# Nanobody mutations at the helical face of a MerR-type domain

The nanobody covered a mostly helical surface on an HTH MerR-type domain-containing protein from Bacteroidales. One helix offered an exposed aromatic ring among polar side chains and led into a short loop, while a second helix added charged residues alongside.

Target: MEKLYYSIREAADMLGEQVSLVRFWSNSFPKLLKPSRNGRGDRIYTASDIEVLRQIHYLVKGKGMTLEGAGRELSSRRSEVEARVRVLSSLKAIRAQLVEIKNSL

Starting nanobody: QVQLQESGGGLVQPGGSLRLSCAASGDISRLLIMGWYRQSPGKQRELVATINSAGDTYHVYSVKGRFTISRENAKNAWYLQMNSLKPEDTGVYYCHASDEDFRSSWGQGTQVTVSS

Folding the sequences together gives this model.
Amino acid sequence: MEKLYYSIREAADMLGEQVSLVRFWSNSFPKLLKPSRNGRGDRIYTASDIEVLRQIHYLVKGKGMTLEGAGRELSSRRSEVEARVRVLSSLKAIRAQLVEIKNSL
Amino acid sequence: QVQLQESGGGLVQPGGSLRLSCAASGDISRLLIMGWYRQSPGKQRELVATINSAGDTYHVYSVKGRFTISRENAKNAWYLQMNSLKPEDTGVYYCHASDEDFRSSWGQGTQVTVSS
Repeated sequence: MEKLYYSIREAADMLGEQVSLVRFWSNSFPKLLKPSRNGRGDRIYTASDIEVLRQIHYLVKGKGMTLEGAGRELSSRRSEVEARVRVLSSLKAIRAQLVEIKNSL
Repeated sequence: QVQLQESGGGLVQPGGSLRLSCAASGDISRLLIMGWYRQSPGKQRELVATINSAGDTYHVYSVKGRFTISRENAKNAWYLQMNSLKPEDTGVYYCHASDEDFRSSWGQGTQVTVSS
């Protein structure tokens, strides 16, 4: 079941990255990523926020862009990047299924 | 237009330390992201550490605990303190900045060589 909100730790864990990177991105892309805060002041992330983080992650880690290059790309080409991130997620799921089948032989 | 000049590179033995400096000049009022990248021969340029105008820092895992990025606003400069240097840290180190419109500026690079 998908949660309504994720903590910064959960967001970092979902990306496989340090909390410091997620915090850095959250303050570096104010027009694309603006996580809310709960009643205690803790930063919380919606599923939409996680998707933006995955897009940044793909451009920086997958395509080797600088952080500002990723910001520029997302500002101008967001729909194309969203499609590519979804394809990569599907391929990773398929690969995991294939590895499971292989290991069961 | 922002001009960046690195300094502080050189040759050191494994386990040694260096401090890289980047001085920024020109239209520096809108800088948002400042950082250090490095490039080893035959490899792509990679991020080492970065700091934003809010003061958040990020260091890649391979240097975390050994390298520290810092910023001195009064001098329009940022620094990379590199401790416990390893041969795999060898490369050309570039300072980098981007502004609020994500326009990038790069320094010319400074060589860091870690060998006995």

Residues are numbered sequentially along each chain, without an antibody numbering scheme. All structures and binding outcomes here were predicted by computer, not measured. Each mutant was compared with the baseline, the best design up to that point, beginning with the starting nanobody.

## D56N + S104T

Predicted affinity fell with D56N + S104T. In CDR2, Asp56 had rested against the target's Arg23 and Phe24 and hydrogen-bonded to its Asn27, while Ser104 in CDR3 had hydrogen-bonded to target Glu68. The mutant could not be placed reliably, so either the lost charge or the added methyl group might have been responsible.

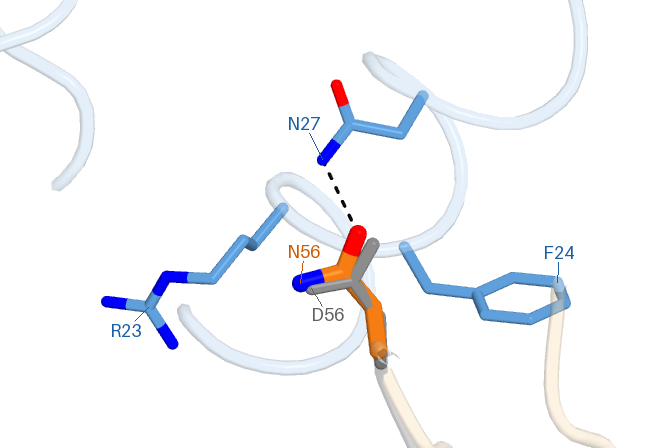
D56N near target Arg23, Phe24 and Asn27, with the old side chain gray, the new one orange and target residues blue. These views use one predicted model apiece and draw its polar contacts as dashes; the text counts only contacts that most of the models share.

## D56G

D56G alone brought a predicted loss. Glycine removed the side chain that had lain beside target Arg23 and Asn27, and no dependable binding mode emerged. Both replacements for Asp56 lacked its negative charge, which suggested that an acid suited this spot near an arginine.

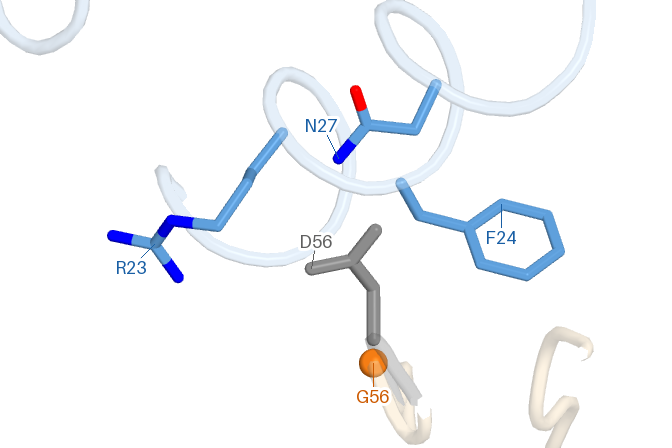
D56G laid onto the baseline pose, with target Arg23, Phe24 and Asn27.

## I33F + N52F

With I33F + N52F, predicted affinity decreased. Ile33 in CDR1 had touched target Ser28, and Asn52 in CDR2 had hydrogen-bonded to that serine while leaning on Phe24. The new rings may have crowded this patch, and phenylalanine could not keep the hydrogen bond, but the mutant's position was too uncertain to tell.

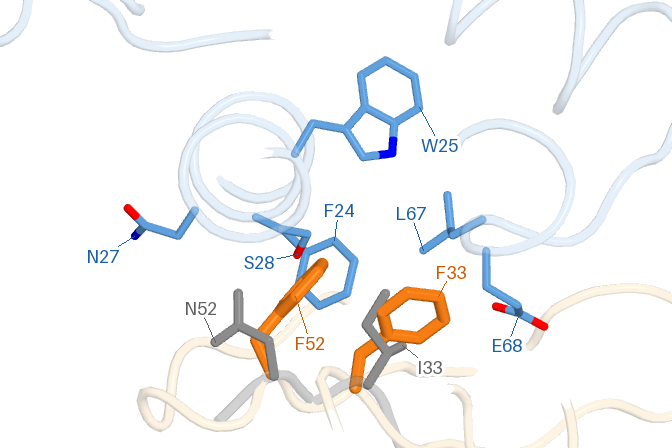
I33F and N52F superimposed on the baseline pose, near target Phe24, Asn27 and Ser28.

## Y58H + S104P

Y58H + S104P lowered predicted affinity. Tyr58 in CDR2 had covered target Gln18, Leu21 and Phe24, and histidine offered this largely hydrophobic patch a smaller, more polar ring. Proline removed the hydroxyl that had bonded to target Glu68 and restricted the backbone. No convincing complex was modelled, and the two effects could not be separated.

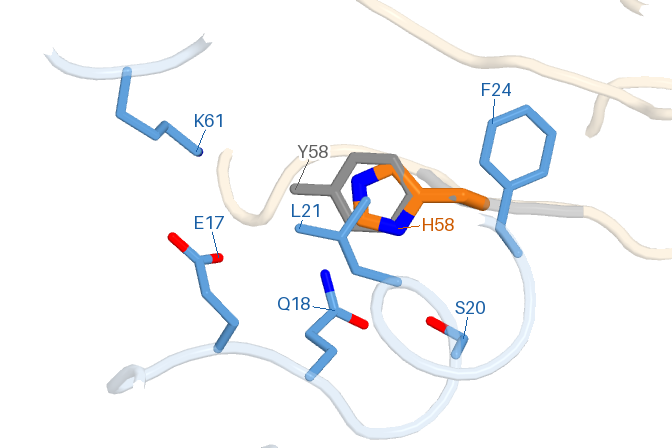
Y58H overlaid on the baseline pose, near target Gln18, Leu21 and Phe24.

## N52F + S98T

A predicted loss followed N52F + S98T. Phenylalanine again displaced the amide that had bonded to target Ser28, and threonine added a branch where Ser98 of CDR3 had met target Glu68. The pose was unreliable, and either mutation could have contributed.

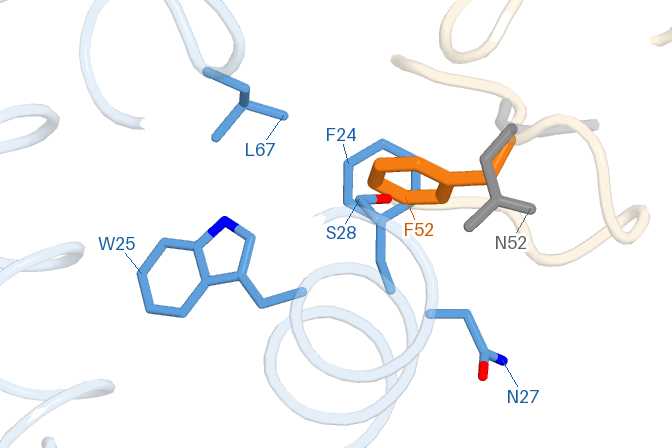
N52F laid onto the baseline pose, with target Phe24, Asn27 and Ser28.

## N52Y + F102Q

Predicted affinity dropped for N52Y + F102Q. Phe102 in CDR3 had lain against target Phe29, Glu68 and Gly71, with a backbone hydrogen bond to Arg72. Glutamine gave up that broad nonpolar face, while tyrosine put a bulky ring in place of Asn52. No trustworthy pose showed which mattered more.

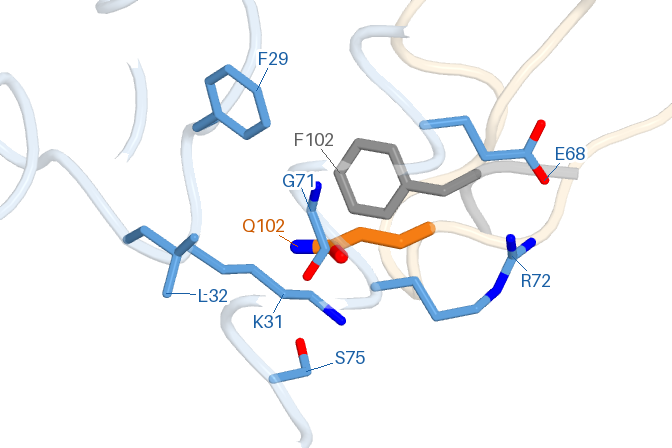
F102Q among target Phe29, Glu68, Gly71 and Arg72.

## N52I + S104A

N52I + S104A also decreased predicted affinity. Neither new side chain could make the hydrogen bonds that Asn52 and Ser104 had formed with target Ser28 and Glu68, respectively. Isoleucine is near asparagine in size, so polarity may have mattered as well as bulk, though the mutant had no well-defined pose and the alanine confounded that reading.

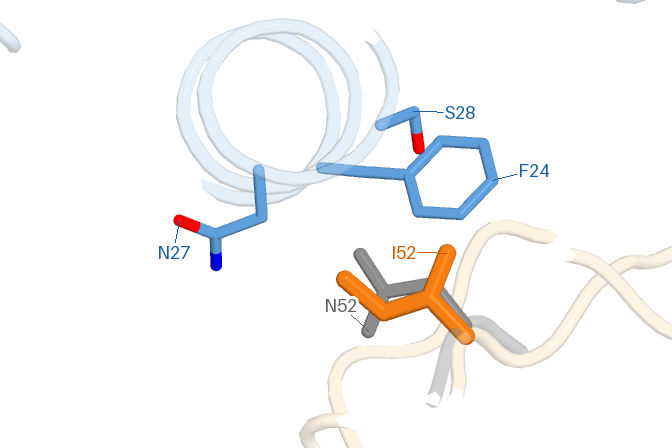
N52I beside target Phe24, Asn27 and Ser28.

## N52F + A54D

The result of N52F + A54D was a predicted loss. Ala54 in CDR2 had sat against target Asn27, and aspartate brought a larger, charged group close to the binder's own Asp56. Crowding or repulsion could have added to the loss of the Asn52 amide, but the binding mode was unresolved.

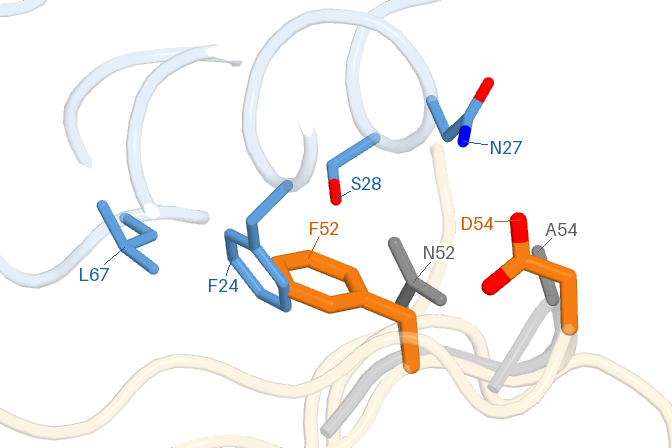
N52F and A54D superimposed on the baseline pose, near target Phe24, Asn27 and Ser28.

## R103K

Predicted affinity was essentially unchanged by R103K. Arg103 in CDR3 had only grazed target Arg72, and lysine made no lasting contact, as might be expected of a peripheral position. The starting nanobody remained the baseline.

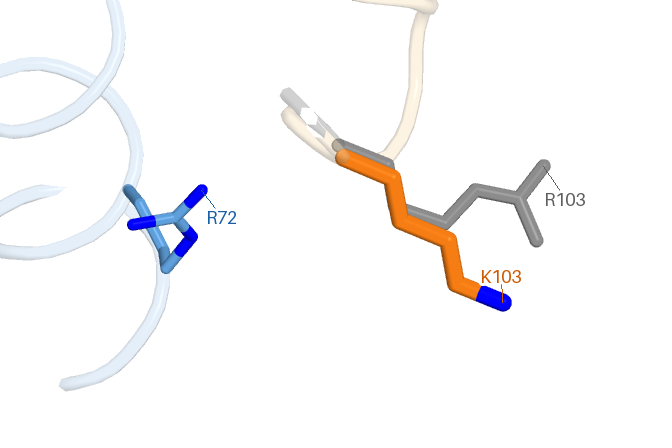
R103K near target Arg72.

## T50R

T50R produced a predicted gain. Thr50 in CDR2 had contacted only target Phe24. Arginine kept that contact, reached Leu67 and formed a salt bridge with Glu68, so its long nonpolar stem and charged tip plausibly linked the two target helices.

Elsewhere, binder Ile33 met target Phe24, Asn52 met Asn27, and Asp56 formed a salt bridge with Arg43. Binder Tyr37 left target Thr66, while His59 and Tyr61 lost their contacts with Gln18. T50R was carried into the new baseline.

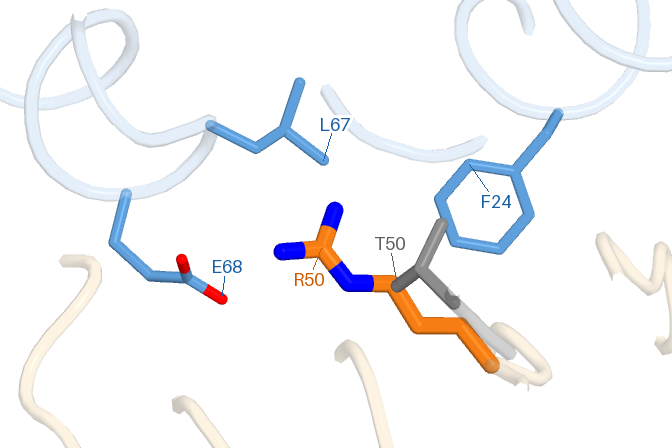
T50R with target Phe24, Leu67 and Glu68.

## I33P + S98T

Predicted affinity fell sharply with I33P + S98T. In the baseline, Ile33 had rested on target Phe24 and Ser28, and Ser98 had hydrogen-bonded to Glu68. Proline may have distorted the end of CDR1, or threonine's methyl may have disturbed that bond. Without a credible pose, both remained possible.

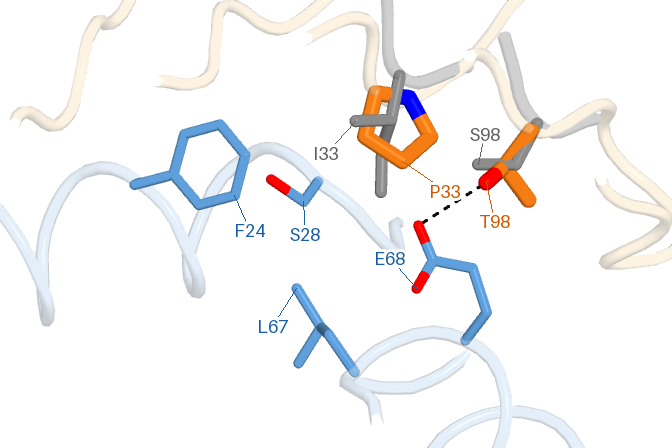
I33P and S98T near target Phe24, Ser28, Leu67 and Glu68.

## Y58I + R103S

Predicted affinity rose with Y58I + R103S. Isoleucine kept the contacts of Tyr58 with target Leu21 and Phe24, showing that an aliphatic side chain could cover this patch. Ser103 had no persistent target contact, where arginine had skimmed Arg72.

The Ile33 contact with target Phe24, the Asp56 salt bridge to Arg43 and the binder's Lys64 hydrogen bond to Gln18 all disappeared, so the contacts did not explain the gain. Removing a positive charge near target Arg72 might have helped, but neither mutation was tested alone. Both entered the baseline.

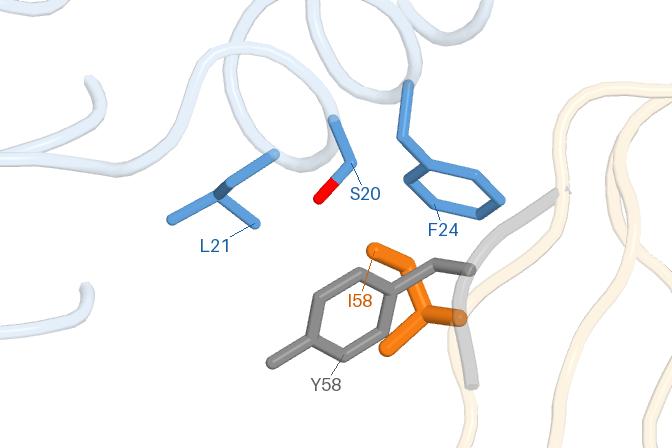
Y58I beside target Ser20, Leu21 and Phe24.

## R50F + T57R

R50F + T57R caused a large predicted loss. Phenylalanine could not replace the salt bridge from Arg50 to target Glu68, and a long, charged side chain replaced Thr57, which had only brushed target Phe24. The lost bridge was a plausible cause, although the mutant could not be positioned with confidence and T57R may have contributed.

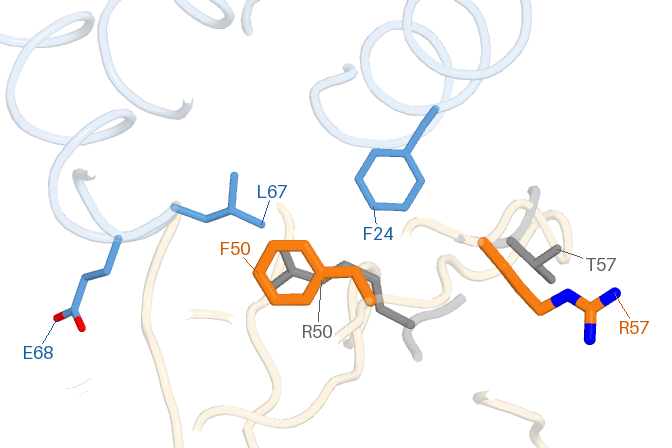
R50F and T57R near target Phe24, Leu67 and Glu68.

## L32K + I33V

L32K + I33V gave a large predicted gain. The binder's Leu32 had touched target Ser28 and Pro30, whereas Lys32 lay against Phe29 and Pro30, with no salt bridge. Ile33 had been contacting only target Ser28, but the smaller Val33 reached Phe24, Ser28 and Phe29.

Binder Asn52 also settled against target Ser28, Ser98 against Phe29, and Phe102 against the target's Leu32, while Arg50 left Leu67. The pattern suggested closer seating around target Phe29, though neither mutation could be credited separately. Both were carried forward.

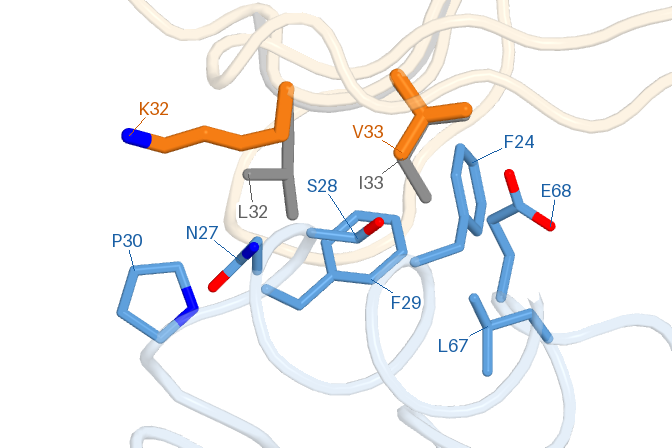
L32K and I33V along target Phe24, Ser28, Phe29 and Pro30.

## T57V + H96K

T57V + H96K left predicted affinity about level. Valine, like Thr57, stayed at the fringe of target Phe24. In CDR3, His96 had by now only a marginal contact with target Glu68, and lysine merely skimmed Thr66 and Glu68. Arg50 lost its salt bridge to Glu68, and the contacts did not explain why this cost so little. Neither mutation was kept.

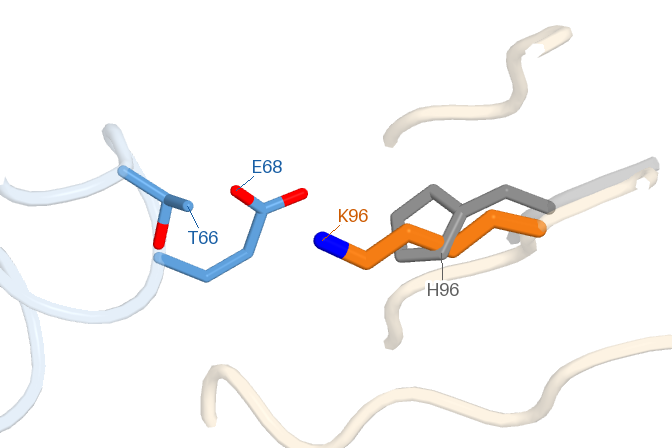
H96K near target Thr66 and Glu68.

## H96K

On its own, H96K decreased predicted affinity. Lys96 formed a salt bridge with target Glu68, which histidine had hardly reached. However, binder Lys32 lost target Phe29, and Val33 traded Ser28 and Phe29 for Leu67. The new bridge may have drawn CDR1 away from the target loop, which would fit the previous mutant, where lysine formed no bridge and predicted affinity held.

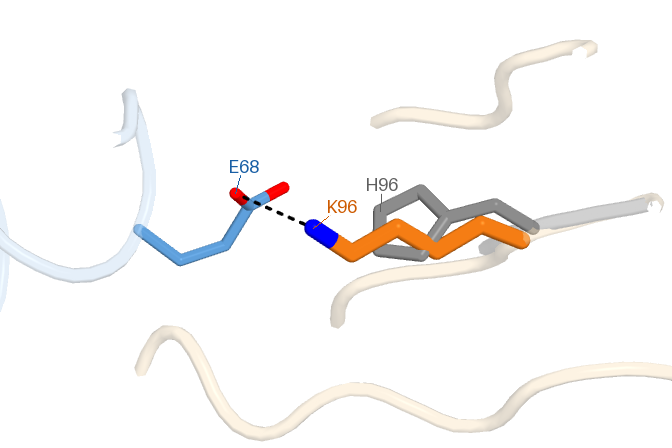
H96K beside target Glu68.

## H96K + S103R

Predicted affinity decreased steeply with H96K + S103R. His96 and Ser103 had made only glancing contacts with target Glu68 and Arg72, respectively, and the mutant had no reliable placement. Because the loss exceeded that of H96K alone, restoring arginine appeared harmful in this setting, perhaps through extra positive charge near target Arg72.

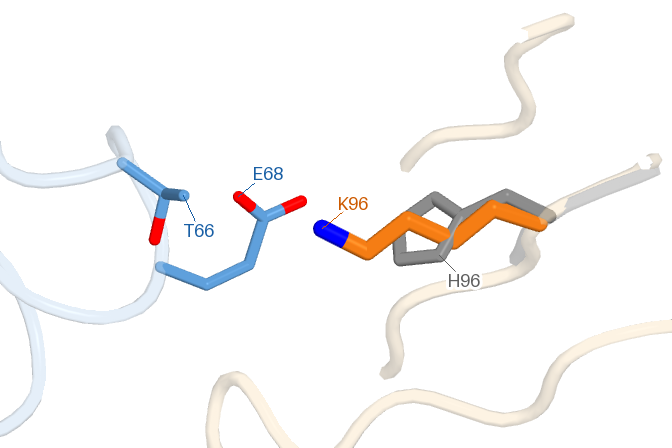
H96K overlaid on the baseline pose, with target Thr66 and Glu68.

## N52F + F102M

A large predicted loss accompanied N52F + F102M. Asn52 had hydrogen-bonded to target Ser28 and the backbone of Phe24, and Phe102 had nestled among target Phe29, Leu32, Glu68, Gly71 and Arg72. Phenylalanine lacked the amide for those bonds, and methionine, though hydrophobic, lacked the flat ring. The complex was too uncertain to apportion the loss.

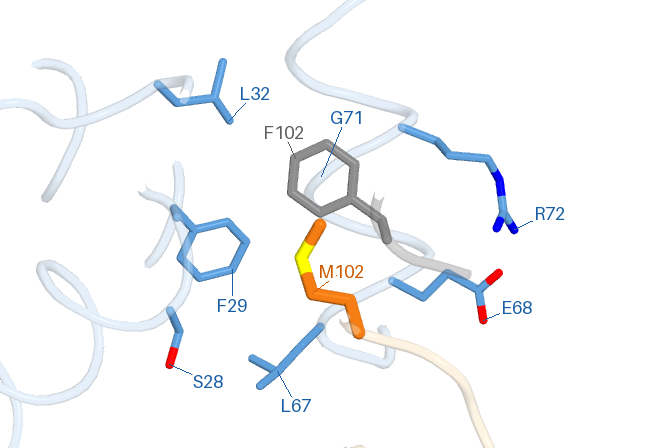
F102M among target Phe29, Leu32, Glu68, Gly71 and Arg72.

## L32K + I33V + T50R + Y58I + R103S

The best design combined these mutations. Its predicted affinity was far above that of the starting nanobody, and its interface was modelled with confidence.

Final nanobody: QVQLQESGGGLVQPGGSLRLSCAASGDISRLKVMGWYRQSPGKQRELVARINSAGDTIHVYSVKGRFTISRENAKNAWYLQMNSLKPEDTGVYYCHASDEDFSSSWGQGTQVTVSS

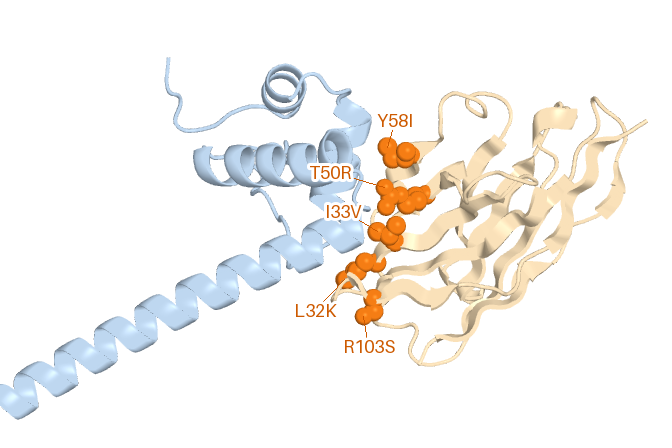
The final complex, with the target pale blue, the binder pale orange and the side chains that differ from the start as orange spheres.

## What the predictions favored

The predictions favored nonpolar cover for the target's Leu21, Phe24, Phe29 and Pro30. Binder Ile58 served the first pair, compact Val33 spanned both phenylalanines, and Lys32 lay along the loop. The aromatic Phe102 occupied the patch between target Phe29 and Arg72.

Polar partners completed the modelled interface. Binder Arg50, the only mutation to give a predicted gain by itself, paired with target Glu68, which also hydrogen-bonded to Ser98. Asn52 bonded to target Ser28 and the Phe24 backbone, Asp56 bonded to Asn27 with the small Ala54 nearby, and Asp101 paired with target Lys31.

The predictions argued against removing the acid at binder position 56 or adding lysine at 96, especially together with arginine at 103. Every mutant that replaced Asn52 or Phe102, put phenylalanine or proline at 33, or put threonine at 98 also lost predicted affinity. Those mutations always came in pairs, however, so their individual costs remained uncertain.